# Shaping a minibinder for the C-terminal domain of Spo0A

The target is the C-terminal domain of sporulation initiation factor Spo0A.

Target sequence: MNETEKILCSIGITPNFKGYGYILEAVDILHEHPHKSMEGLYKEIQCKYKVKTWQSVRNAIRYCVARLQVKSNKEAFEKIFEIKLQEDTNIKNSVFLQLIAKNRHY

Starting binder sequence: DEEEEEARRLLERIIRRILRREGASERTIRAAIRFLFGDDDDDDDSEAAAVAYIATEEGAEVFATLLDLVDFWLERRADDDD

Structure prediction before any mutation:
Amino acid sequence: MNETEKILCSIGITPNFKGYGYILEAVDILHEHPHKSMEGLYKEIQCKYKVKTWQSVRNAIRYCVARLQVKSNKEAFEKIFEIKLQEDTNIKNSVFLQLIAKNRHY
Amino acid sequence: DEEEEEARRLLERIIRRILRREGASERTIRAAIRFLFGDDDDDDDSEAAAVAYIATEEGAEVFATLLDLVDFWLERRADDDD
Repeated sequence: MNETEKILCSIGITPNFKGYGYILEAVDILHEHPHKSMEGLYKEIQCKYKVKTWQSVRNAIRYCVARLQVKSNKEAFEKIFEIKLQEDTNIKNSVFLQLIAKNRHY
Repeated sequence: DEEEEEARRLLERIIRRILRREGASERTIRAAIRFLFGDDDDDDDSEAAAVAYIATEEGAEVFATLLDLVDFWLERRADDDD
């Protein structure tokens, strides 16, 4: 299990989520191309996974990110990335993915 | 176009009806529509109520069903565009 998979599982994002594989691919892309636009990122994942629309990729990831507001997931995330999430703060897909991509060891 | 907009309005009505039957507040319903159909991740906190709903076990199950409905709708649009 790679480092990104370990992080996702520890924050409650498991392989049964539609967005799990999309997040893994997104983090890999951002690691090599840290300035890639979000639309370009979703479209690249769409093509690789043969998803009919890039919006399905975005929404699947968005759902996974929303699960971070489950208390145990939030606490694990805050511990790993050494940040504090406010009650009404929603992490954007871009912020979530960049935090993971930048946290990976080369 | 007019056909696509009409189809989206129908889908939104179905989603609103489902969420109302599940007891979601109007604030949550508006936030859910923005979550599902929003163009950009960098909006203000307009989605916060939807994120809070998804953080509950019951809300997560309902929302997973909504994602499937939207995916079905998006896939039909992609087929029509091809």

All structures and outcomes here are computed predictions, not laboratory measurements.

## The acidic loop and neighbouring helices

Suppose we give the binder G38→D + T56→S: is that an upgrade for binding? No, the prediction is more of a wash. In the binder's acidic loop, G38 only grazes target R58, while D38 makes a backbone hydrogen bond to it. Binder position 56 brushes target R67 either way. The starting design remains our reference, the best so far.

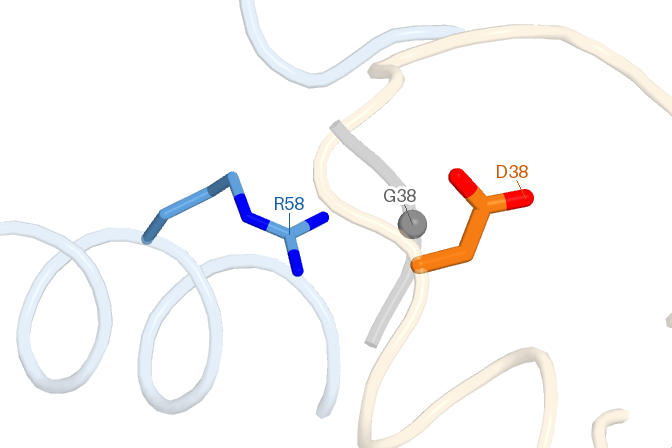
G38→D beside target R58, with the old side chain gray, the new one orange and the target's residues blue. Dashes in these pictures mark polar contacts in a single prediction; the text goes by what most predictions agree on, which may be fewer bonds.

Is the L36→A + D41→A design predicted to bind better? No, far worse. In the reference, L36 makes a backbone hydrogen bond to target N59, while D41 rests against target K92 and hydrogen-bonds to the backbone of N93. With both side chains trimmed, the binder cannot be reliably placed.

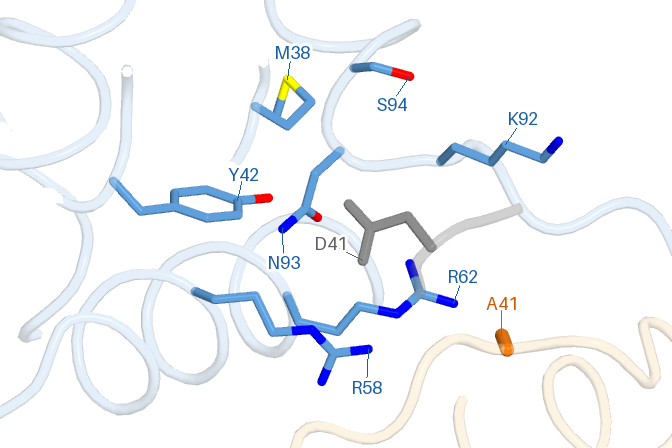
D41→A laid onto the reference pose, near target K92 and N93.

What happens when the binder carries D41→H + A55→Y + D71→N? Predicted binding deteriorates sharply. A55 sits against target Q69 and V70, where tyrosine may be too bulky, and neutral asparagine cannot keep D71's salt bridge to target K18. D41 loses its charge too, and no dependable complex emerges to separate these effects.

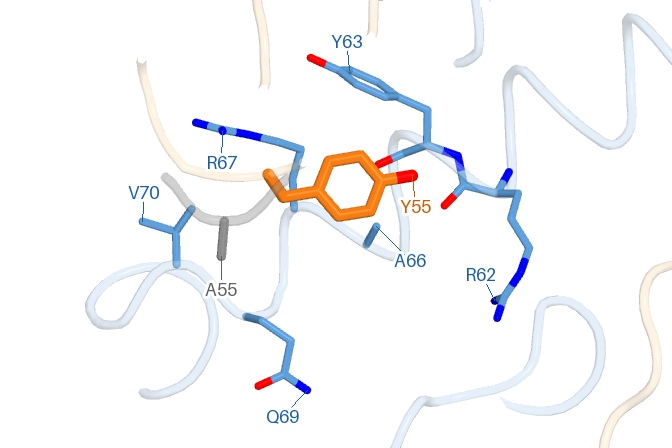
A55→Y laid onto the reference pose, near target Q69 and V70.

Would D41→E + A64→V + E75→D be an upgrade? Yes, a predicted upgrade, and this design becomes the reference. On the binder's fourth helix, A64 hardly reaches target Y63, whereas V64 presses against it. E41 has less contact with target K92 than D41 had and loses the bond to N93, while D75 stays against target K52. Added hydrophobic contact with the tyrosine ring is a plausible reason, though no swap is isolated.

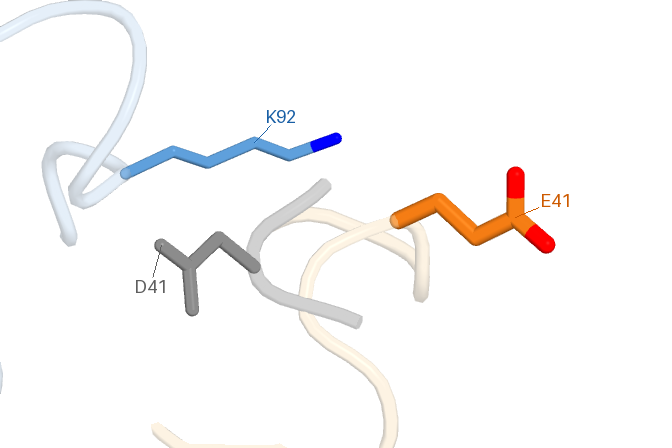
D41→E near target K92, with the old binder laid onto the new pose.

## The helical face around target Y63

Is F35→M + D71→Y expected to make the better binder? No, a much worse one, with no trustworthy placement. F35, on the binder's second helix, lies against target R62 and A66, and flexible methionine may replace its flat ring poorly. Tyrosine also removes the charge through which D71 pairs with target K18.

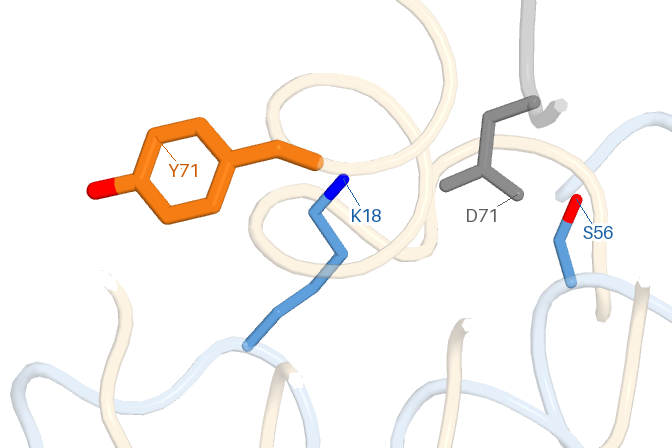
D71→Y laid onto the reference pose, beside target K18 and S56.

How does binding respond to V64→D + L67→S? It probably deteriorates greatly. Both original side chains cover target Y63, and the new design finds no convincing fit. A carboxylate and a small hydroxyl group likely prefer water to this aromatic surface.

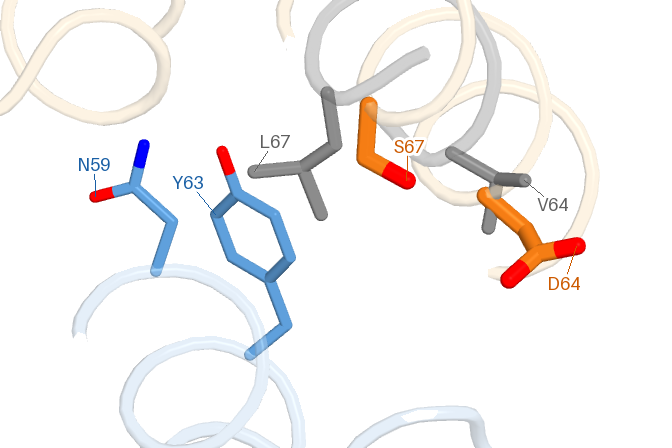
V64→D + L67→S beside target N59 and Y63.

Suppose someone swaps in A60→W + D71→L: an upgrade? No, a large predicted downgrade. Binder A60 nestles against target R67 and makes a backbone hydrogen bond to Y63, so tryptophan may lack room. Leucine can reproduce neither D71's salt bridge to target K18 nor its hydrogen bond to S56. Where the new side chains sit is uncertain.

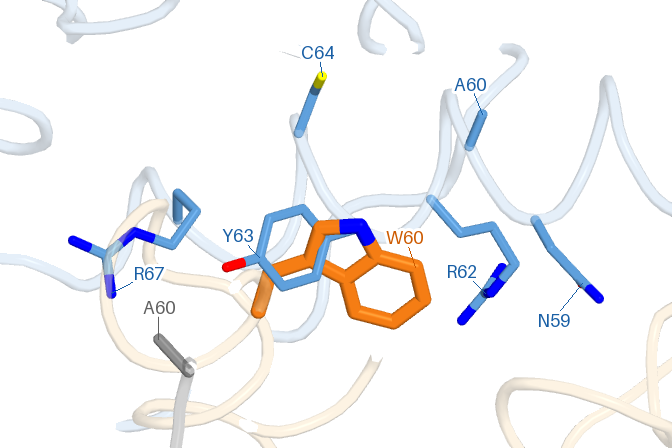
Binder A60→W laid onto the reference pose, near target Y63 and R67.

Does F35→Y + D79→F give the better predicted binder? No, it comes out far worse, without a reliable arrangement. Tyrosine adds a hydroxyl where F35 meets target R62 and A66, perhaps crowding the site. Near the binder's end, phenylalanine gives up D79's salt bridge to target K52. Either swap could be responsible.

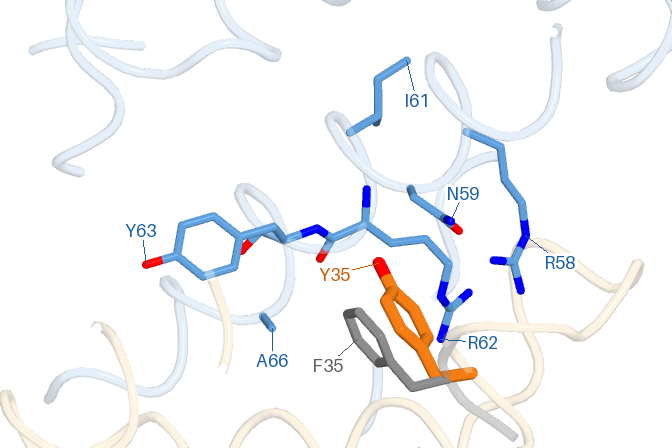
F35→Y laid onto the reference pose, near target R58, R62 and A66.

What becomes of binding with E47→V + I54→V? It is predicted to fall steeply. On the binder's third helix, E47 forms a salt bridge with target R62, and I54 fits among target Y63, A66 and R67. The valines remove a charge and shorten a well-surrounded side chain, which may explain why no clear binding mode remains.

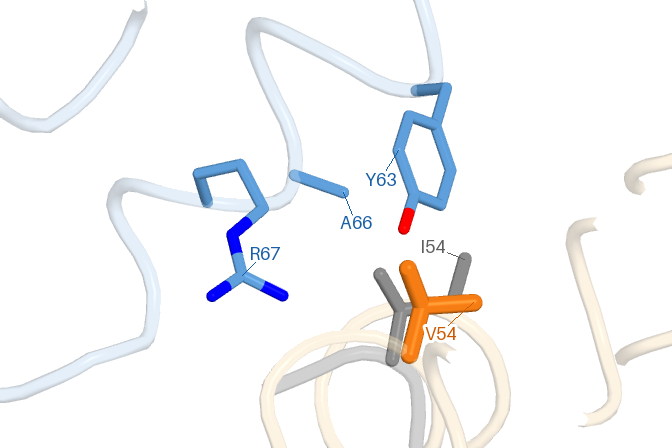
I54→V beside target Y63, A66 and R67.

Would A60→D + D71→S in the binder be a step up? No, the prediction is a long step down, with the placement unresolved. Aspartate might seem a good partner for target R67, but alanine's snug site may not accommodate a charged group. Serine, meanwhile, forfeits the salt bridge to target K18.

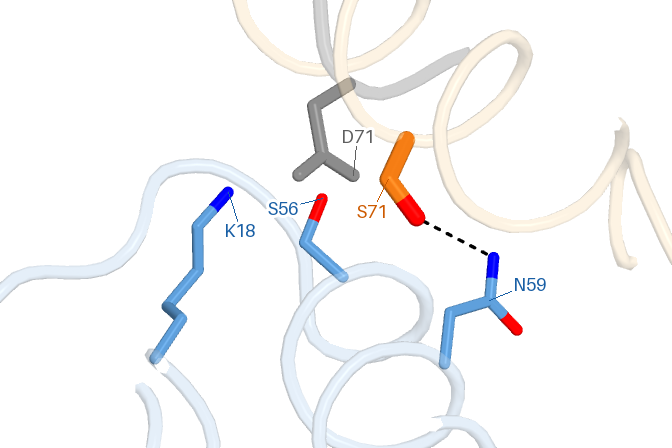
D71→S beside target K18, S56 and N59.

## Around target R58, N59 and R62

Is the L36→Q + F37→L design predicted to bind better? No, far worse, and it cannot be positioned with confidence. The contacts explain little: in the reference, L36 only skims target R58 and N59, and F37 has no consistent target partner. These hydrophobic residues might instead support the binder's own fold.

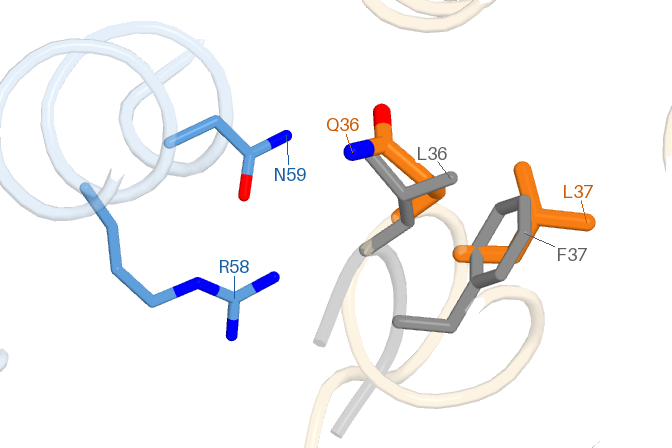
L36→Q + F37→L near target R58 and N59.

What happens when the binder carries D40→K + D44→S + A60→G? Binding probably deteriorates badly, and no credible complex appears. Loop residue D40 hydrogen-bonds to target Y42 and forms salt bridges with R58 and R62, which would likely repel lysine. D44 is peripheral, but glycine at binder position 60 may also loosen the helix and its contact with target R67.

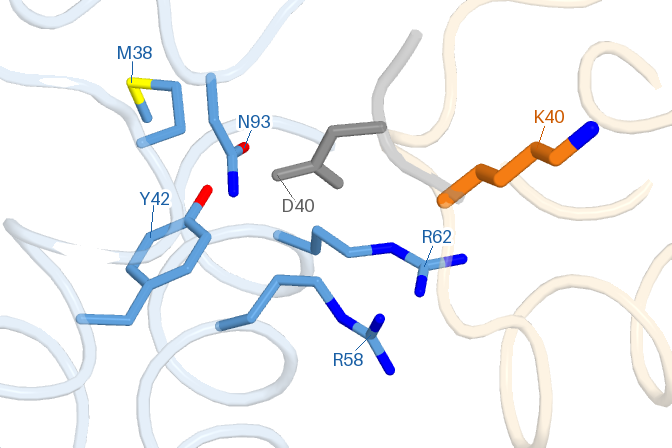
D40→K near target Y42, R58 and R62.

Suppose the binder takes V70→N + D79→L: is that an upgrade? No, a predicted downgrade. N70 gains a hydrogen bond to target N59, which valine scarcely reached. L79 still leans on target K52 but loses the salt bridge. The new bond may not repay that loss and the cost of taking asparagine out of water.

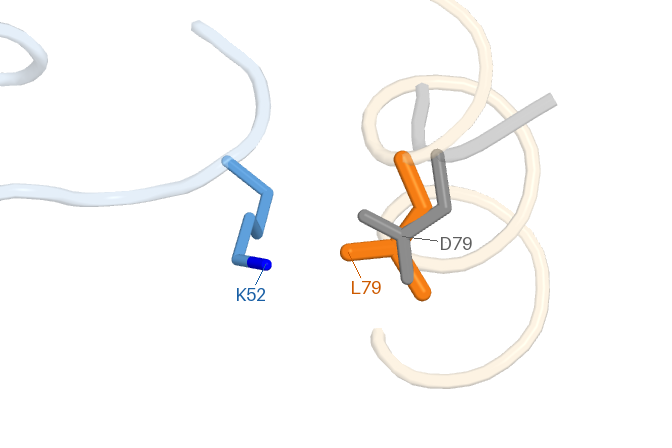
D79→L beside target K52.

Is G38→D + E47→W predicted to make the better binder? Yes, and it becomes the reference. W47 trades the salt bridge with target R62 for close contact with R62 and N90, plus a hydrogen bond to N90. Binder position 38, already making a backbone hydrogen bond to target R58, adds one to R62, as does binder F35. Binder D39 now meets target W54 and forms a salt bridge with R58.

An aromatic ring can lie well against arginine, and G38→D brought no clear gain earlier. That points toward tryptophan, although the earlier design differed elsewhere too.

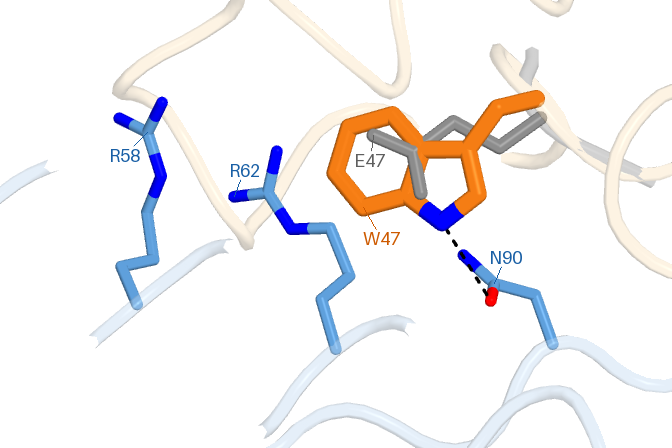
E47→W beside target R58, R62 and N90.

How does binding fare with D39→R + E41→P + V70→L in the binder? It is expected to deteriorate greatly, and the bound arrangement is uncertain. Arginine puts a positive charge where D39 paired with target R58. Proline removes the side chain of E41, which hydrogen-bonds to target Y42 in this reference, and may distort the loop. Binder V70's faint contact with target N59 tells us little.

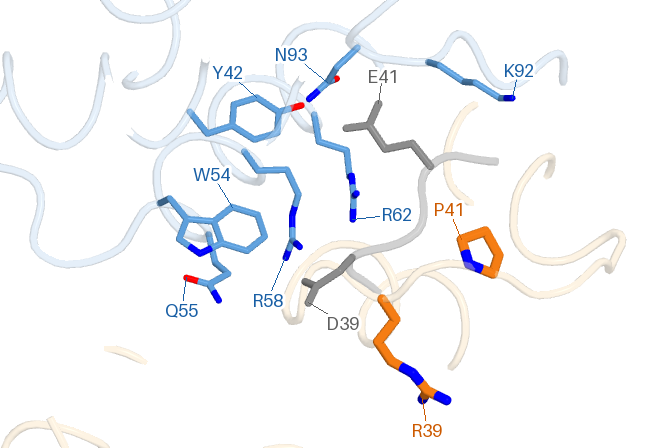
D39→R + E41→P laid onto the reference pose, near target Y42, W54 and R58.

Would F37→L + V51→I + F63→Q be an upgrade? No, a large computed downgrade, with no dependable fit. Polar glutamine replaces the ring that F63 sets against target Y63, and isoleucine may crowd V51's place beside target A66 and Q69. F37 only brushes target R58, yet both designs with leucine there fare poorly, so it could also matter.

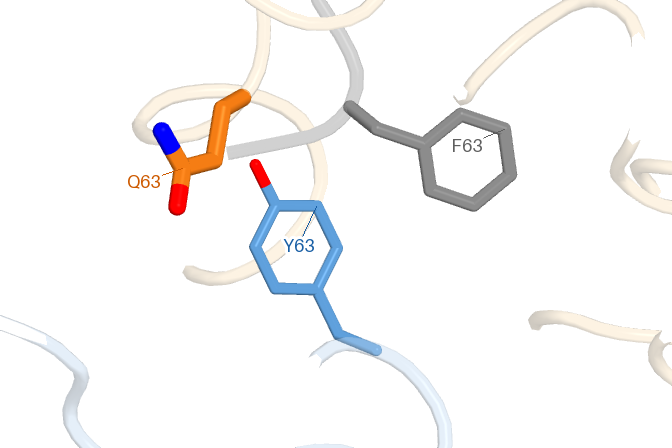
F63→Q laid onto the reference pose, beside target Y63.

Is the L36→F + A48→R design the better predicted binder? Yes, and it becomes the reference. F36 keeps the backbone hydrogen bonds to target R58 and N59 and now also lies against N59. R48 reaches target D88, which alanine hardly touched, and hydrogen-bonds to its backbone. Binder L67 also gains contact with target A60.

In exchange, binder F35 leaves target A66, D38 loses its bond to target R58, and D39 leaves target W54. The reach of the larger side chains seems to outweigh those losses, though their shares cannot be separated.

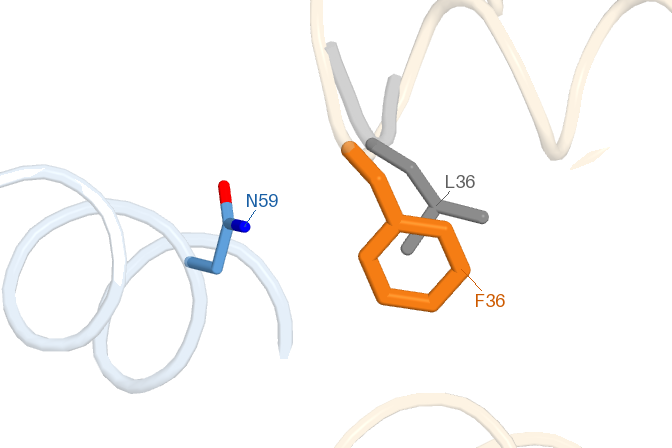
L36→F beside target N59.

## The whole interface

This last design is the best overall, predicted to bind far better than the start, with a confidently modelled interface. It carries L36→F + G38→D + D41→E + E47→W + A48→R + A64→V + E75→D.

Final sequence: DEEEEEARRLLERIIRRILRREGASERTIRAAIRFFFDDDEDDDDSWRAAVAYIATEEGAEVFVTLLDLVDFWLDRRADDDD

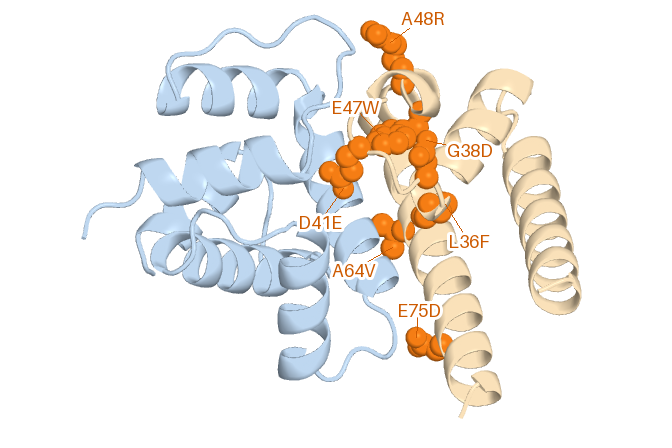
The final complex, with the target pale blue, the binder pale orange and the side chains that differ from the start as orange spheres.

So what does this target want? Because the swaps come in groups, advice on single positions is an inference. The predictions favor a hydrophobic centre, with binder F35, I54, F63 and V64 around target Y63, V51 and L67 alongside, and a small alanine at binder position 60. They also favor aromatic rings at binder positions 36 and 47, facing target N59 and R62, and a long hydrogen-bond donor at 48 for target D88.

Around that centre, they favor acids facing the target's positive charges: binder D39, E41 and D42 toward target R58, R62 and K92, binder D68 and D71 toward target K18, and binder D79 toward target K52. They argue against positive charge or proline at binder positions 39 to 41, removing the acids at 71 and 79, adding bulk at 55 or 60, and making the hydrophobic centre smaller or more polar.